# Reading a Lysine-Rich, Greasy Binding Site

How do you grip a surface that is both positively charged and oily? This site on the TfoX N-terminal domain-containing protein from Cytophagales bacterium poses that problem. Lysines invite acidic partners, exposed backbone invites hydrogen bonds, and an aromatic and methionine-lined surface invites nonpolar side chains. A small binder must serve all three.

Structures and outcomes alike come from computation; nothing here is measured in a laboratory. Each variant modifies the parent sequence, meaning the best design so far, and its edits are carried forward only if it is predicted to be better.

Target sequence: MTSPSEVLASIAEQQPDVYKLGKTFGNPCLKLVSTNKVPVMAREASIVLKLPQETINMLLKEEGNRMYIPMTGKPMKEWLEVPDTYAHRWEALIGEATAFIQTS

Starting binder, the first parent sequence: GESDVEYRATIYRLRDEDGKRFELRVDRVTRDGEEEREFFAVRNKDGDDTVDEDFYSDVIRSDEDLEKLVRSGKLTVLSVRELQ

Structure prediction before any mutation:
Amino acid sequence: MTSPSEVLASIAEQQPDVYKLGKTFGNPCLKLVSTNKVPVMAREASIVLKLPQETINMLLKEEGNRMYIPMTGKPMKEWLEVPDTYAHRWEALIGEATAFIQTS
Amino acid sequence: GESDVEYRATIYRLRDEDGKRFELRVDRVTRDGEEEREFFAVRNKDGDDTVDEDFYSDVIRSDEDLEKLVRSGKLTVLSVRELQ
């Protein structure tokens, strides 16, 4: 079984011109080499991604996807938590998040 | 009488649990002793060890947010400076 952090590490290894491994807010994450911005971070059994609101609205219709709520107790705008039950979709979603933060 | 309006800014120098440093500027407007408005802005300083300003701006939106992050150890306050 491949953990969320291992998925991110694999992506960074395969695409070192685009991503580097890092941490933000205490979580393993990908950072864009070009801007140091974070498209995605890993939790124990999920990933948290910055996505366009329209994409988030569609994904929220699926059971298990939820807005990310950090310890401050308030949902973070544009940040969606996607559990490992959808791990097969993570790489595609990470690509979408990357495109989003490059155009933001 | 004439209303008393006071503007102040507080600059927090912060470090996250990964050792990354950044500044948080909080601008406050007070009218007749009552705080009316607060604005929170995250900025990197010049240097090698930057944070994602957008990420921290998305999570720190009130004094309560900052207080929770500091109390939990997610952020450490390195210094606090008041501007006039």

## The rim: a loop and helix 2

Problem: Can I order Asp49→Asn, in a binder loop, without worrying about losing binding?

Solution: Yes, predicted binding should hold steady, and the parent sequence stays. Neither Asp49 nor Asn49 has a steady target contact, which probably explains the small effect. Elsewhere, binder Ser62 gains a hydrogen bond to target Lys74.

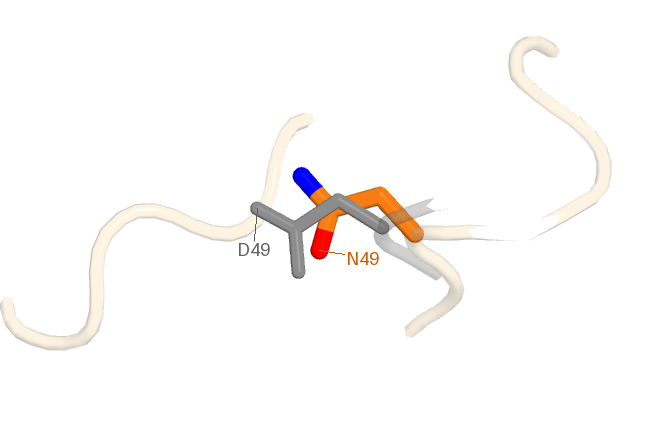
Asp49→Asn in close-up, old side chain gray and new one orange; no target residue (blue) is close enough to be drawn. Dashes in these pictures mark polar contacts in a single prediction; the discussion ignores those that don't recur across predictions.

Problem: Before I put Asp65→Trp on the order sheet, tell me: does this helix 2 edit hurt binding to the target?

Solution: Yes, predicted binding suffers badly, so the parent sequence stays. Asp65 rests against target Thr72 and forms a salt bridge with target Lys74. Trp65 cannot form that bridge, a likely part of the loss, but the variant's placement is too uncertain to read new contacts.

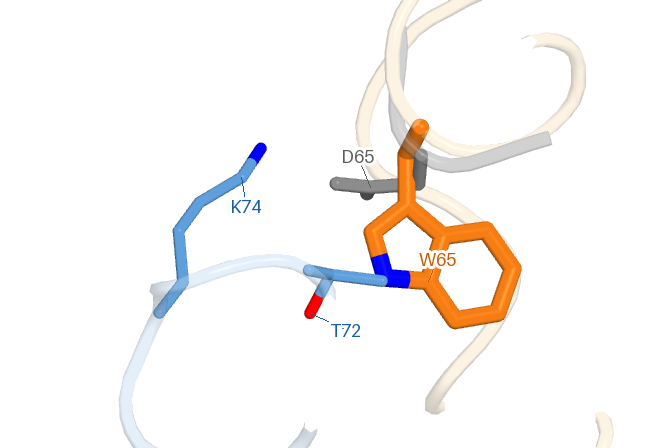
Asp65→Trp, laid onto the earlier design's pose, near target Thr72 and Lys74.

## The acidic loop and the face of helix 1

Problem: Would Glu17→Asp, in a loop, together with Asp63→Glu, in helix 2, strengthen how the binder grips the target?

Solution: Yes, the pair is predicted to strengthen binding, and both edits enter the parent sequence. Glu17 only touches target Gly26. Asp17 lies against target Lys23 and Phe25, its side chain hydrogen-bonds to the backbone of Phe25 and Gly26, and its own backbone hydrogen-bonds to Lys23. The shorter acid may suit this tight spot. Position 63 has no steady contact before or after, but the edits were never separated. Binder Asp18 also gains a salt bridge with target Lys31, while Asp58 loses one with Lys50.

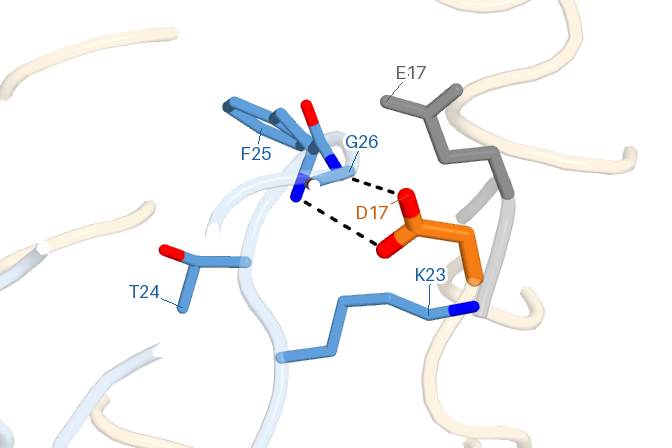
Glu17→Asp beside target Lys23, Thr24, Phe25 and Gly26.

Problem: Can the Asp17→Lys plus Phe55→Ile variant, which edits the loop and helix 1, out-bind the running best?

Solution: No, it falls far short in the prediction, and the parent sequence stays. Asp17 has the contacts just described; Phe55 lies against target Thr24, Phe25, Met41, Met76 and Trp79. Lys17 would put a positive charge near target Lys23, a plausible source of repulsion. The variant has no trustworthy placement, though, and the edits' shares cannot be told apart.

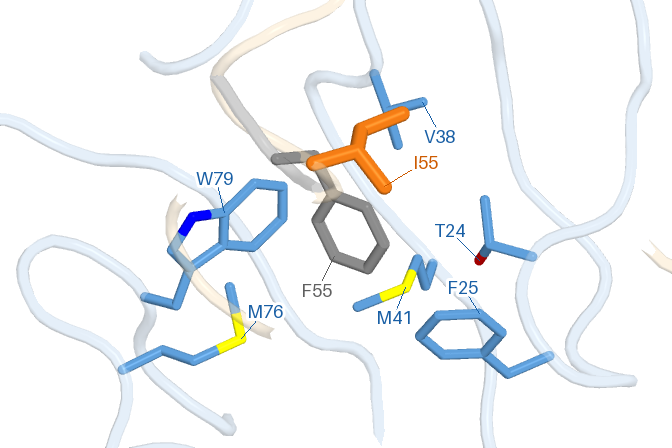
Phe55→Ile, laid onto the earlier design's pose, with target Thr24, Phe25, Val38, Met41, Met76 and Trp79.

## The loop facing Lys37

Problem: Can I order Asp52→Phe, in the loop before helix 1, without worrying about losing binding?

Solution: No, predicted binding likely drops, and the parent sequence stays. Asp52 sits against target Lys37 and its side chain hydrogen-bonds to the backbone of Val38. Phe52 has only a marginal contact with Lys37. Its nonpolar ring cannot replace the acid's hydrogen bond, which probably contributes to the loss.

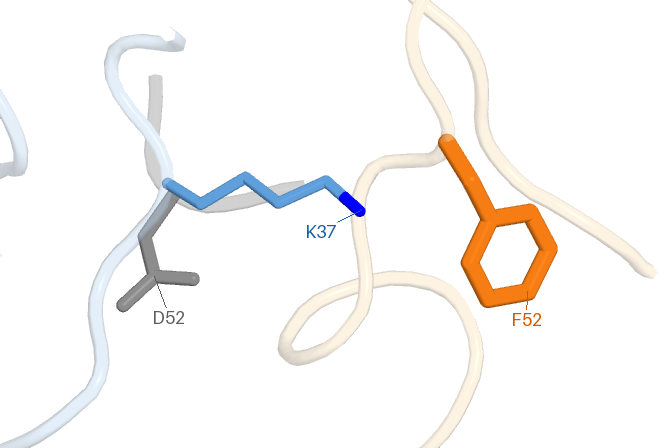
Asp52→Phe near target Lys37, with the old binder laid onto the new pose.

Problem: Before I put Asp52→Glu on the order sheet, tell me: does keeping the acid but lengthening it hurt binding to the target?

Solution: Yes, predicted binding suffers heavily, so Asp52 stays in the parent sequence. Glu52 turns to target Lys31, forming a salt bridge there and touching Val38, but it loses the hydrogen bond to Val38's backbone. Binder Asp18 meanwhile loses its own salt bridge with Lys31. The longer acid may simply compete for a lysine already in use.

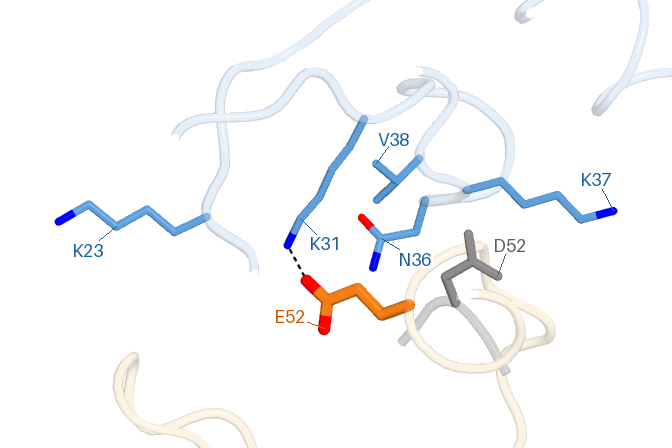
Asp52→Glu among target Lys23, Lys31, Asn36, Lys37 and Val38.

## Beyond helix 2, and back to the acidic loop

Problem: Would Lys74→Trp, in the binder loop after helix 2, strengthen how the binder grips the target?

Solution: No, predicted binding stays roughly where it was, and the parent sequence is unchanged. Lys74 lies against target Phe25 and Met71; Trp74 keeps both and adds Gly26. Binder Asp17 loses its packing against target Lys23, which may offset the gain.

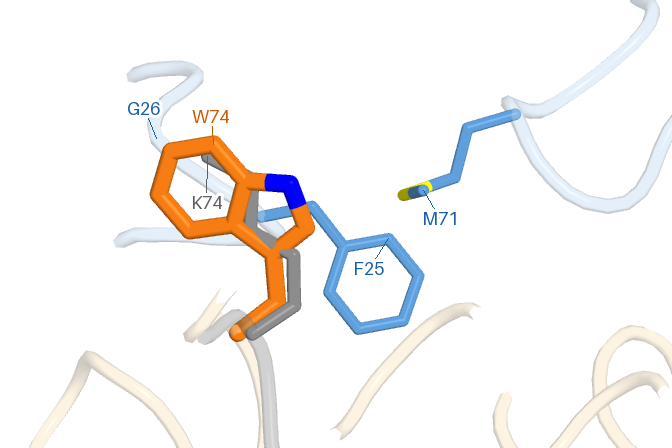
Lys74→Trp beside target Phe25, Gly26 and Met71.

Problem: Can the Lys68→Asn plus Lys74→Ile variant, with edits in helix 2 and the loop after it, out-bind the running best?

Solution: No, it falls short in the prediction, and neither edit is kept. Lys68's side chain hydrogen-bonds to the backbone of target Thr72, while Asn68 has no steady contact. Ile74 still touches target Phe25 and Met71. The lost hydrogen bond may matter, but the pair does not isolate it.

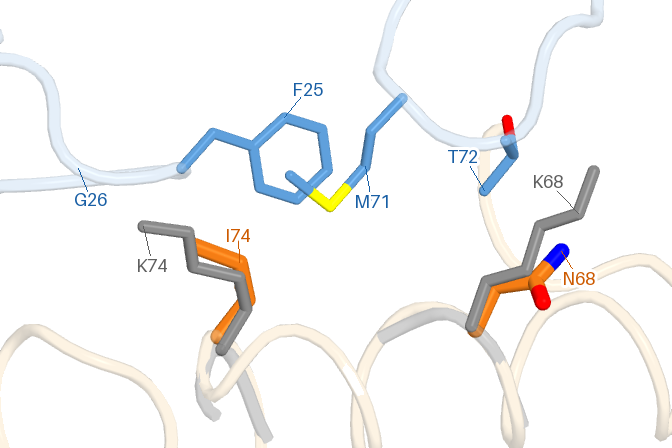
Lys74→Ile and Lys68→Asn near target Phe25, Gly26, Met71 and Thr72.

Problem: Can I order Asp17→Phe, in the acidic loop, without worrying about losing binding?

Solution: No, predicted binding likely drops a long way, and Asp17 stays in the parent sequence. Phe17 keeps only its contact with target Gly26, and the whole pose shifts. Its side chain cannot make the hydrogen bonds that Asp17 makes to the backbone of Phe25 and Gly26, a likely reason for the loss.

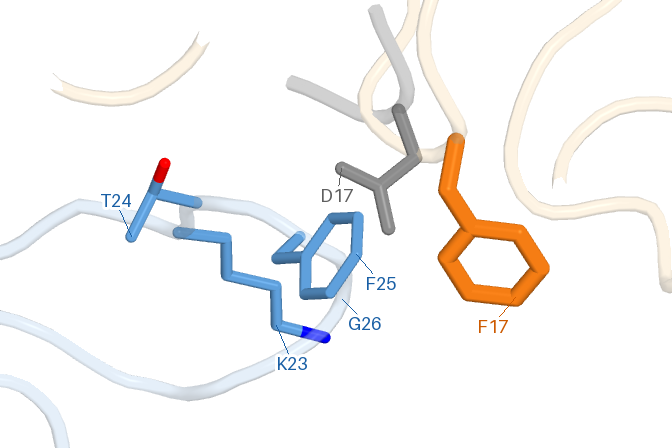
Asp17→Phe near target Lys23, Thr24, Phe25 and Gly26.

Problem: Before I put Asp17→Tyr on the order sheet, tell me: does a ring with a hydroxyl hurt binding to the target here?

Solution: Yes, predicted binding suffers severely, and the parent sequence stays. Asp17's contacts with target Lys23, Phe25 and Gly26 have no reliable replacement to describe, because the variant's placement is uncertain. Losing the negative charge beside Lys23 is one plausible cause.

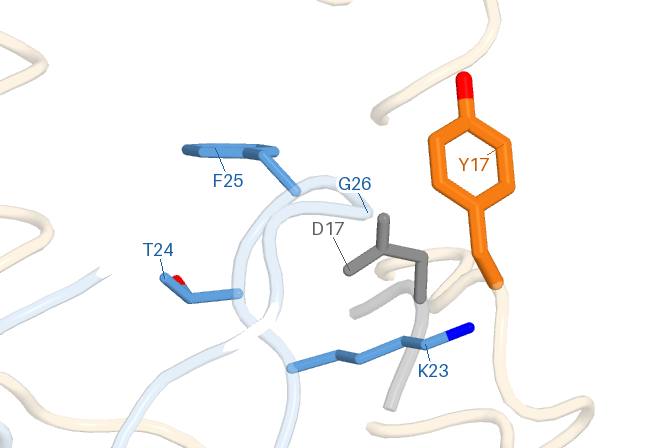
Asp17→Tyr near target Lys23, Thr24, Phe25 and Gly26.

## The nonpolar contacts

Problem: Would Lys74→Tyr, in the loop after helix 2, strengthen how the binder grips the target?

Solution: Yes, it is predicted to strengthen binding, and Tyr74 joins the parent sequence. Where Lys74 touches target Phe25 and Met71, Tyr74 touches both and Gly26. Trp74 has those same contacts yet only ties its parent, so the contacts do not explain Tyr's advantage.

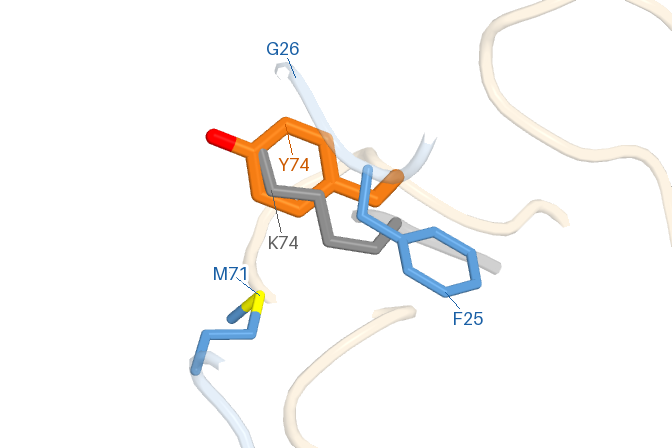
Lys74→Tyr beside target Phe25, Gly26 and Met71.

Problem: Can the Phe55→Leu variant, edited in helix 1, out-bind the running best?

Solution: Yes, the prediction says it can, and Leu55 joins the parent sequence. Phe55 touches target Thr24, Met41, Met76 and Trp79; Leu55 keeps Trp79 and adds Val38. That is fewer partners, not more, so the contact list does not explain the gain.

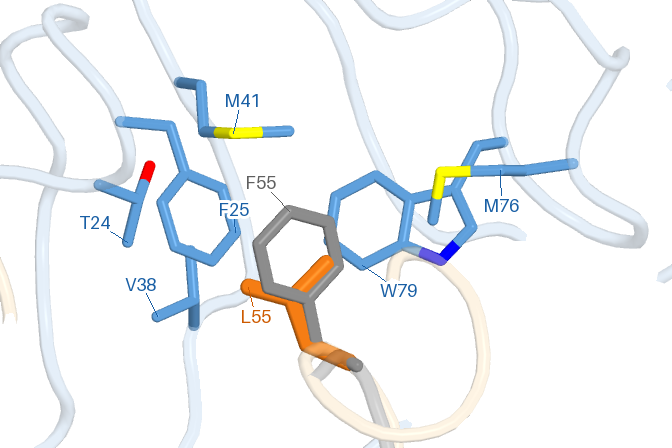
Phe55→Leu among target Thr24, Phe25, Val38, Met41, Met76 and Trp79.

Problem: Can I order Thr50→Ile, in a loop, with Ser72→Ala, in helix 2, without worrying about losing binding?

Solution: Yes, predicted binding should hold steady, though neither edit is carried forward. Thr50 packs against target Asn36; Ile50 instead reaches it through a backbone hydrogen bond. Position 72 touches target Met71 either way. Keeping both partners fits the even result.

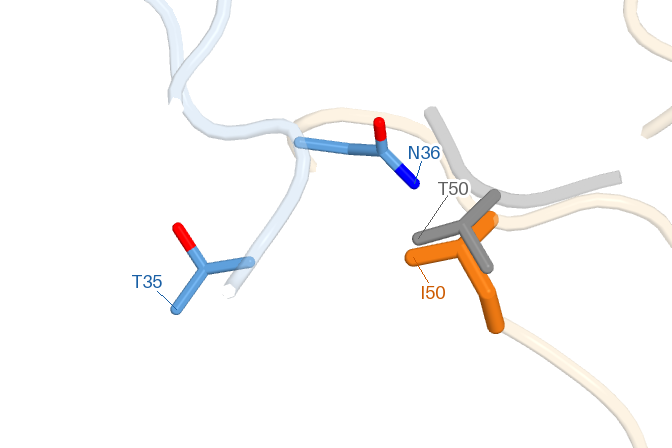
Thr50→Ile beside target Thr35 and Asn36.

## Acids revisited

Problem: Before I put Asp52→Tyr on the order sheet, tell me: does this loop edit hurt binding to the target?

Solution: Yes, predicted binding suffers, and Asp52 remains in the parent sequence. Tyr52 barely reaches target Lys37 and loses Asp52's hydrogen bond to the backbone of Val38. As with Phe52, an uncharged ring seems a poor substitute for the small acid.

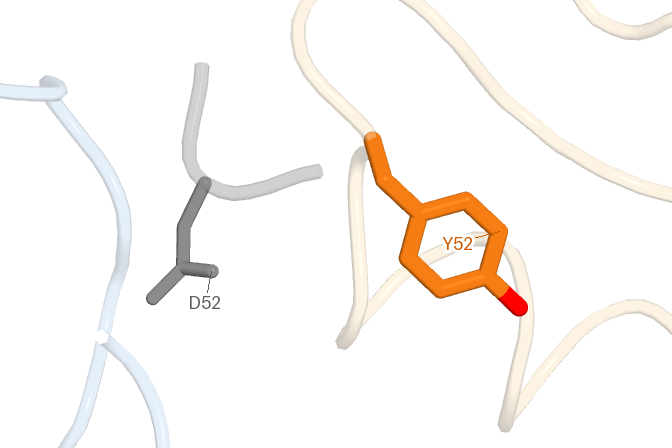
Asp52→Tyr, with the old binder laid onto the new pose; no target residue is close enough to be drawn.

Problem: Would Asp58→Ser, in helix 1, strengthen how the binder grips the target?

Solution: No, predicted binding stays roughly where it was, and the parent sequence keeps Asp58. That acid has only faint contact with target Met76 and Trp79, so little is at stake in replacing it. Ser58 packs against Met76.

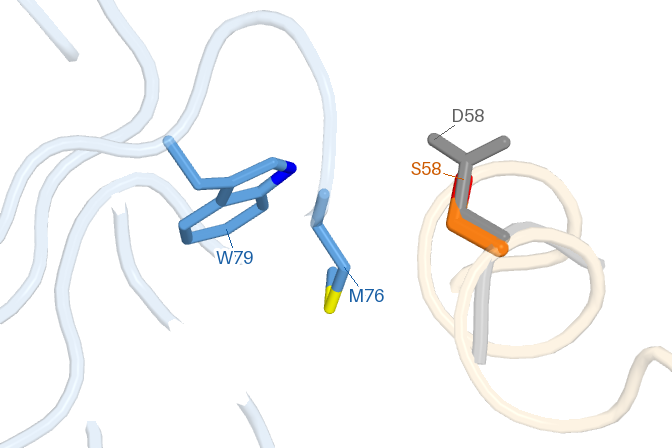
Asp58→Ser near target Met76 and Trp79.

Problem: Can the Asp18→Asn plus Asp65→Glu variant, with edits in the acidic loop and helix 2, out-bind the running best?

Solution: No, it falls short in the prediction, and neither edit is kept. Asp18 touches target Gly22 and Lys23 and forms a salt bridge with Lys31. Asn18 keeps Lys23, with a hydrogen bond to its backbone, but being neutral it cannot form the salt bridge. That may explain some of the loss. Glu65 still touches target Thr72, as Asp65 does, and the pair leaves its share unknown.

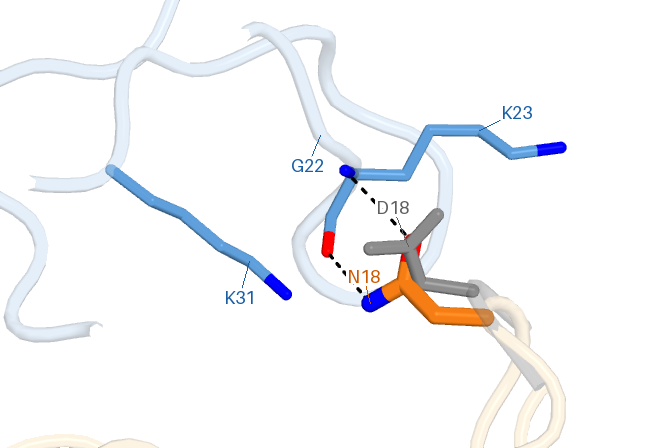
Asp18→Asn near target Gly22, Lys23 and Lys31.

## Around target Phe25

Problem: Can I order Leu75→Tyr, in strand 4, without worrying about losing binding?

Solution: No, predicted binding likely drops, and Leu75 stays in the parent sequence. Leu75 packs against target Phe25, whereas Tyr75 only grazes it. The bulkier, more polar side chain may fit less well, even though binder Leu55 gains contact with Phe25.

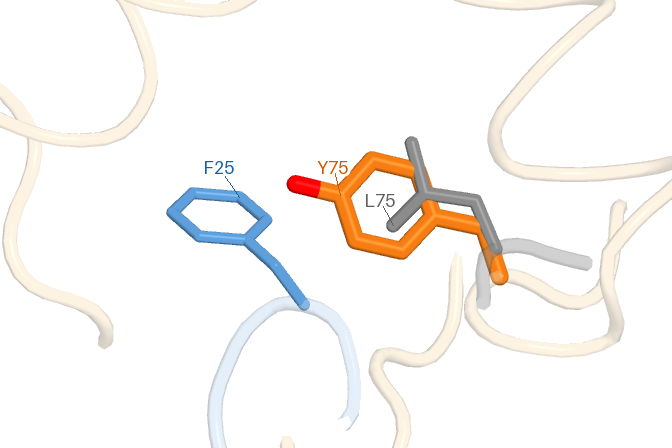
Leu75→Tyr beside target Phe25.

Problem: Before I put Asp52→His, in the loop, and Leu69→Ile, in helix 2, on the order sheet, tell me: do they hurt binding to the target?

Solution: Yes, predicted binding suffers greatly, and the parent sequence stays. His52 still touches target Lys37 and hydrogen-bonds to Val38's backbone, and Ile69 keeps Leu69's contacts with Phe25, Met71 and Thr72. Binder Lys68 loses its hydrogen bond to Thr72's backbone, but the contacts do not account for so large a fall, nor assign it to either edit.

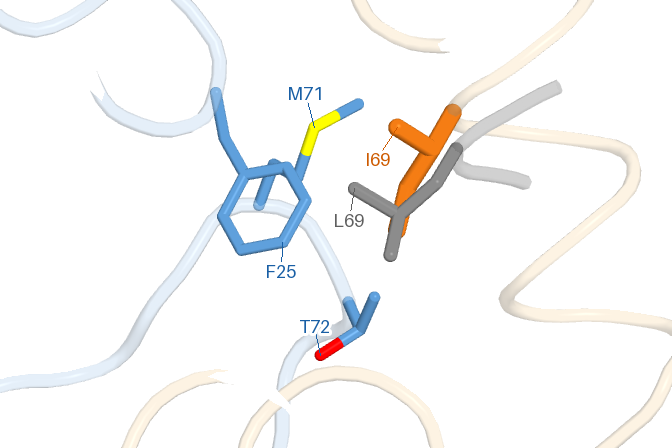
Leu69→Ile beside target Phe25, Met71 and Thr72.

Problem: Would Asp17→Glu, in the acidic loop, with Leu55→Phe, in helix 1, strengthen how the binder grips the target?

Solution: No, the pair is predicted to weaken the grip sharply, and neither edit is kept. Glu17 retains Asp17's contacts with target Lys23, Phe25 and Gly26. Phe55 touches more than Leu55 does: Thr24, Phe25, Met41, Met76 and Trp79. Binder Asp18 loses contact with Gly22 and Lys23, but the contacts give no full explanation.

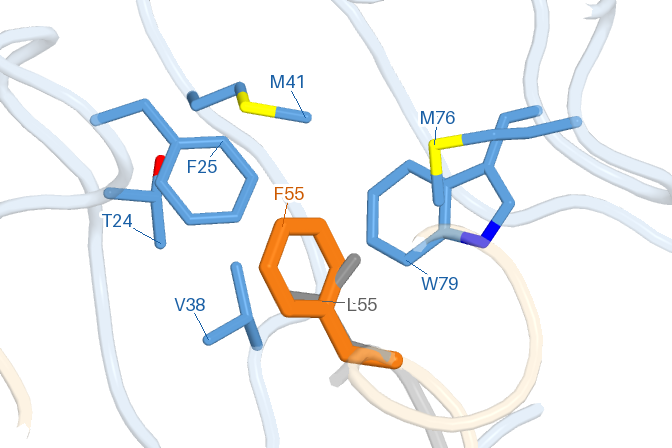
Leu55→Phe among target Thr24, Phe25, Val38, Met41, Met76 and Trp79.

## What this target wants from a binder

The overall best design is the parent sequence carrying Glu17→Asp, Asp63→Glu, Lys74→Tyr and Phe55→Leu. It is predicted to be far better than the starting binder.

Final binder: GESDVEYRATIYRLRDDDGKRFELRVDRVTRDGEEEREFFAVRNKDGDDTVDEDLYSDVIRSEEDLEKLVRSGYLTVLSVRELQ

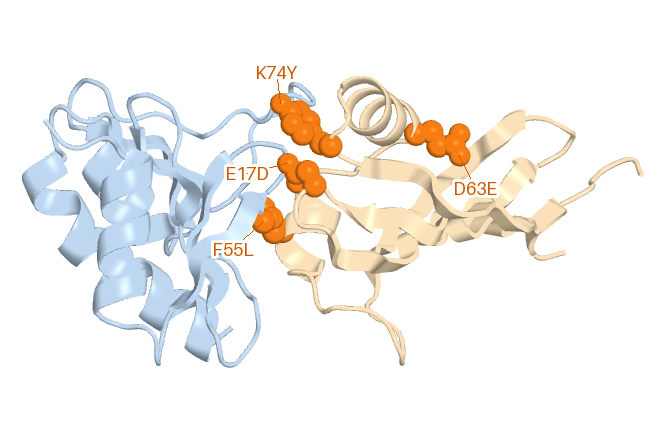
The whole final complex, target pale blue and binder pale orange, with side chains that differ from the start as orange spheres.

The predictions favor small acids facing the lysine-rich edge. Keep Asp at 17, where Phe and Tyr each fare far worse alone; the evidence against Lys and Glu there comes from paired edits. Keep Asp at 52 too: Phe, Tyr and even Glu lose ground, so charge alone is not enough. Asp18 appears useful beside target Lys31, though its only test was paired.

Around target Phe25, Met71 and Trp79, the predictions favor Leu at 55 and 75 and Tyr at 74. More contacts do not guarantee a better result: Phe55 touches more of the target than Leu55, yet Leu ranks higher. In helix 2, avoid Trp at 65, and treat changes at 68 and 69 cautiously, since their tests were paired. Positions 49 and 58 tolerate the single edits tried, and 50 and 72 tolerate theirs together. Whether any of these designs really binds remains unknown.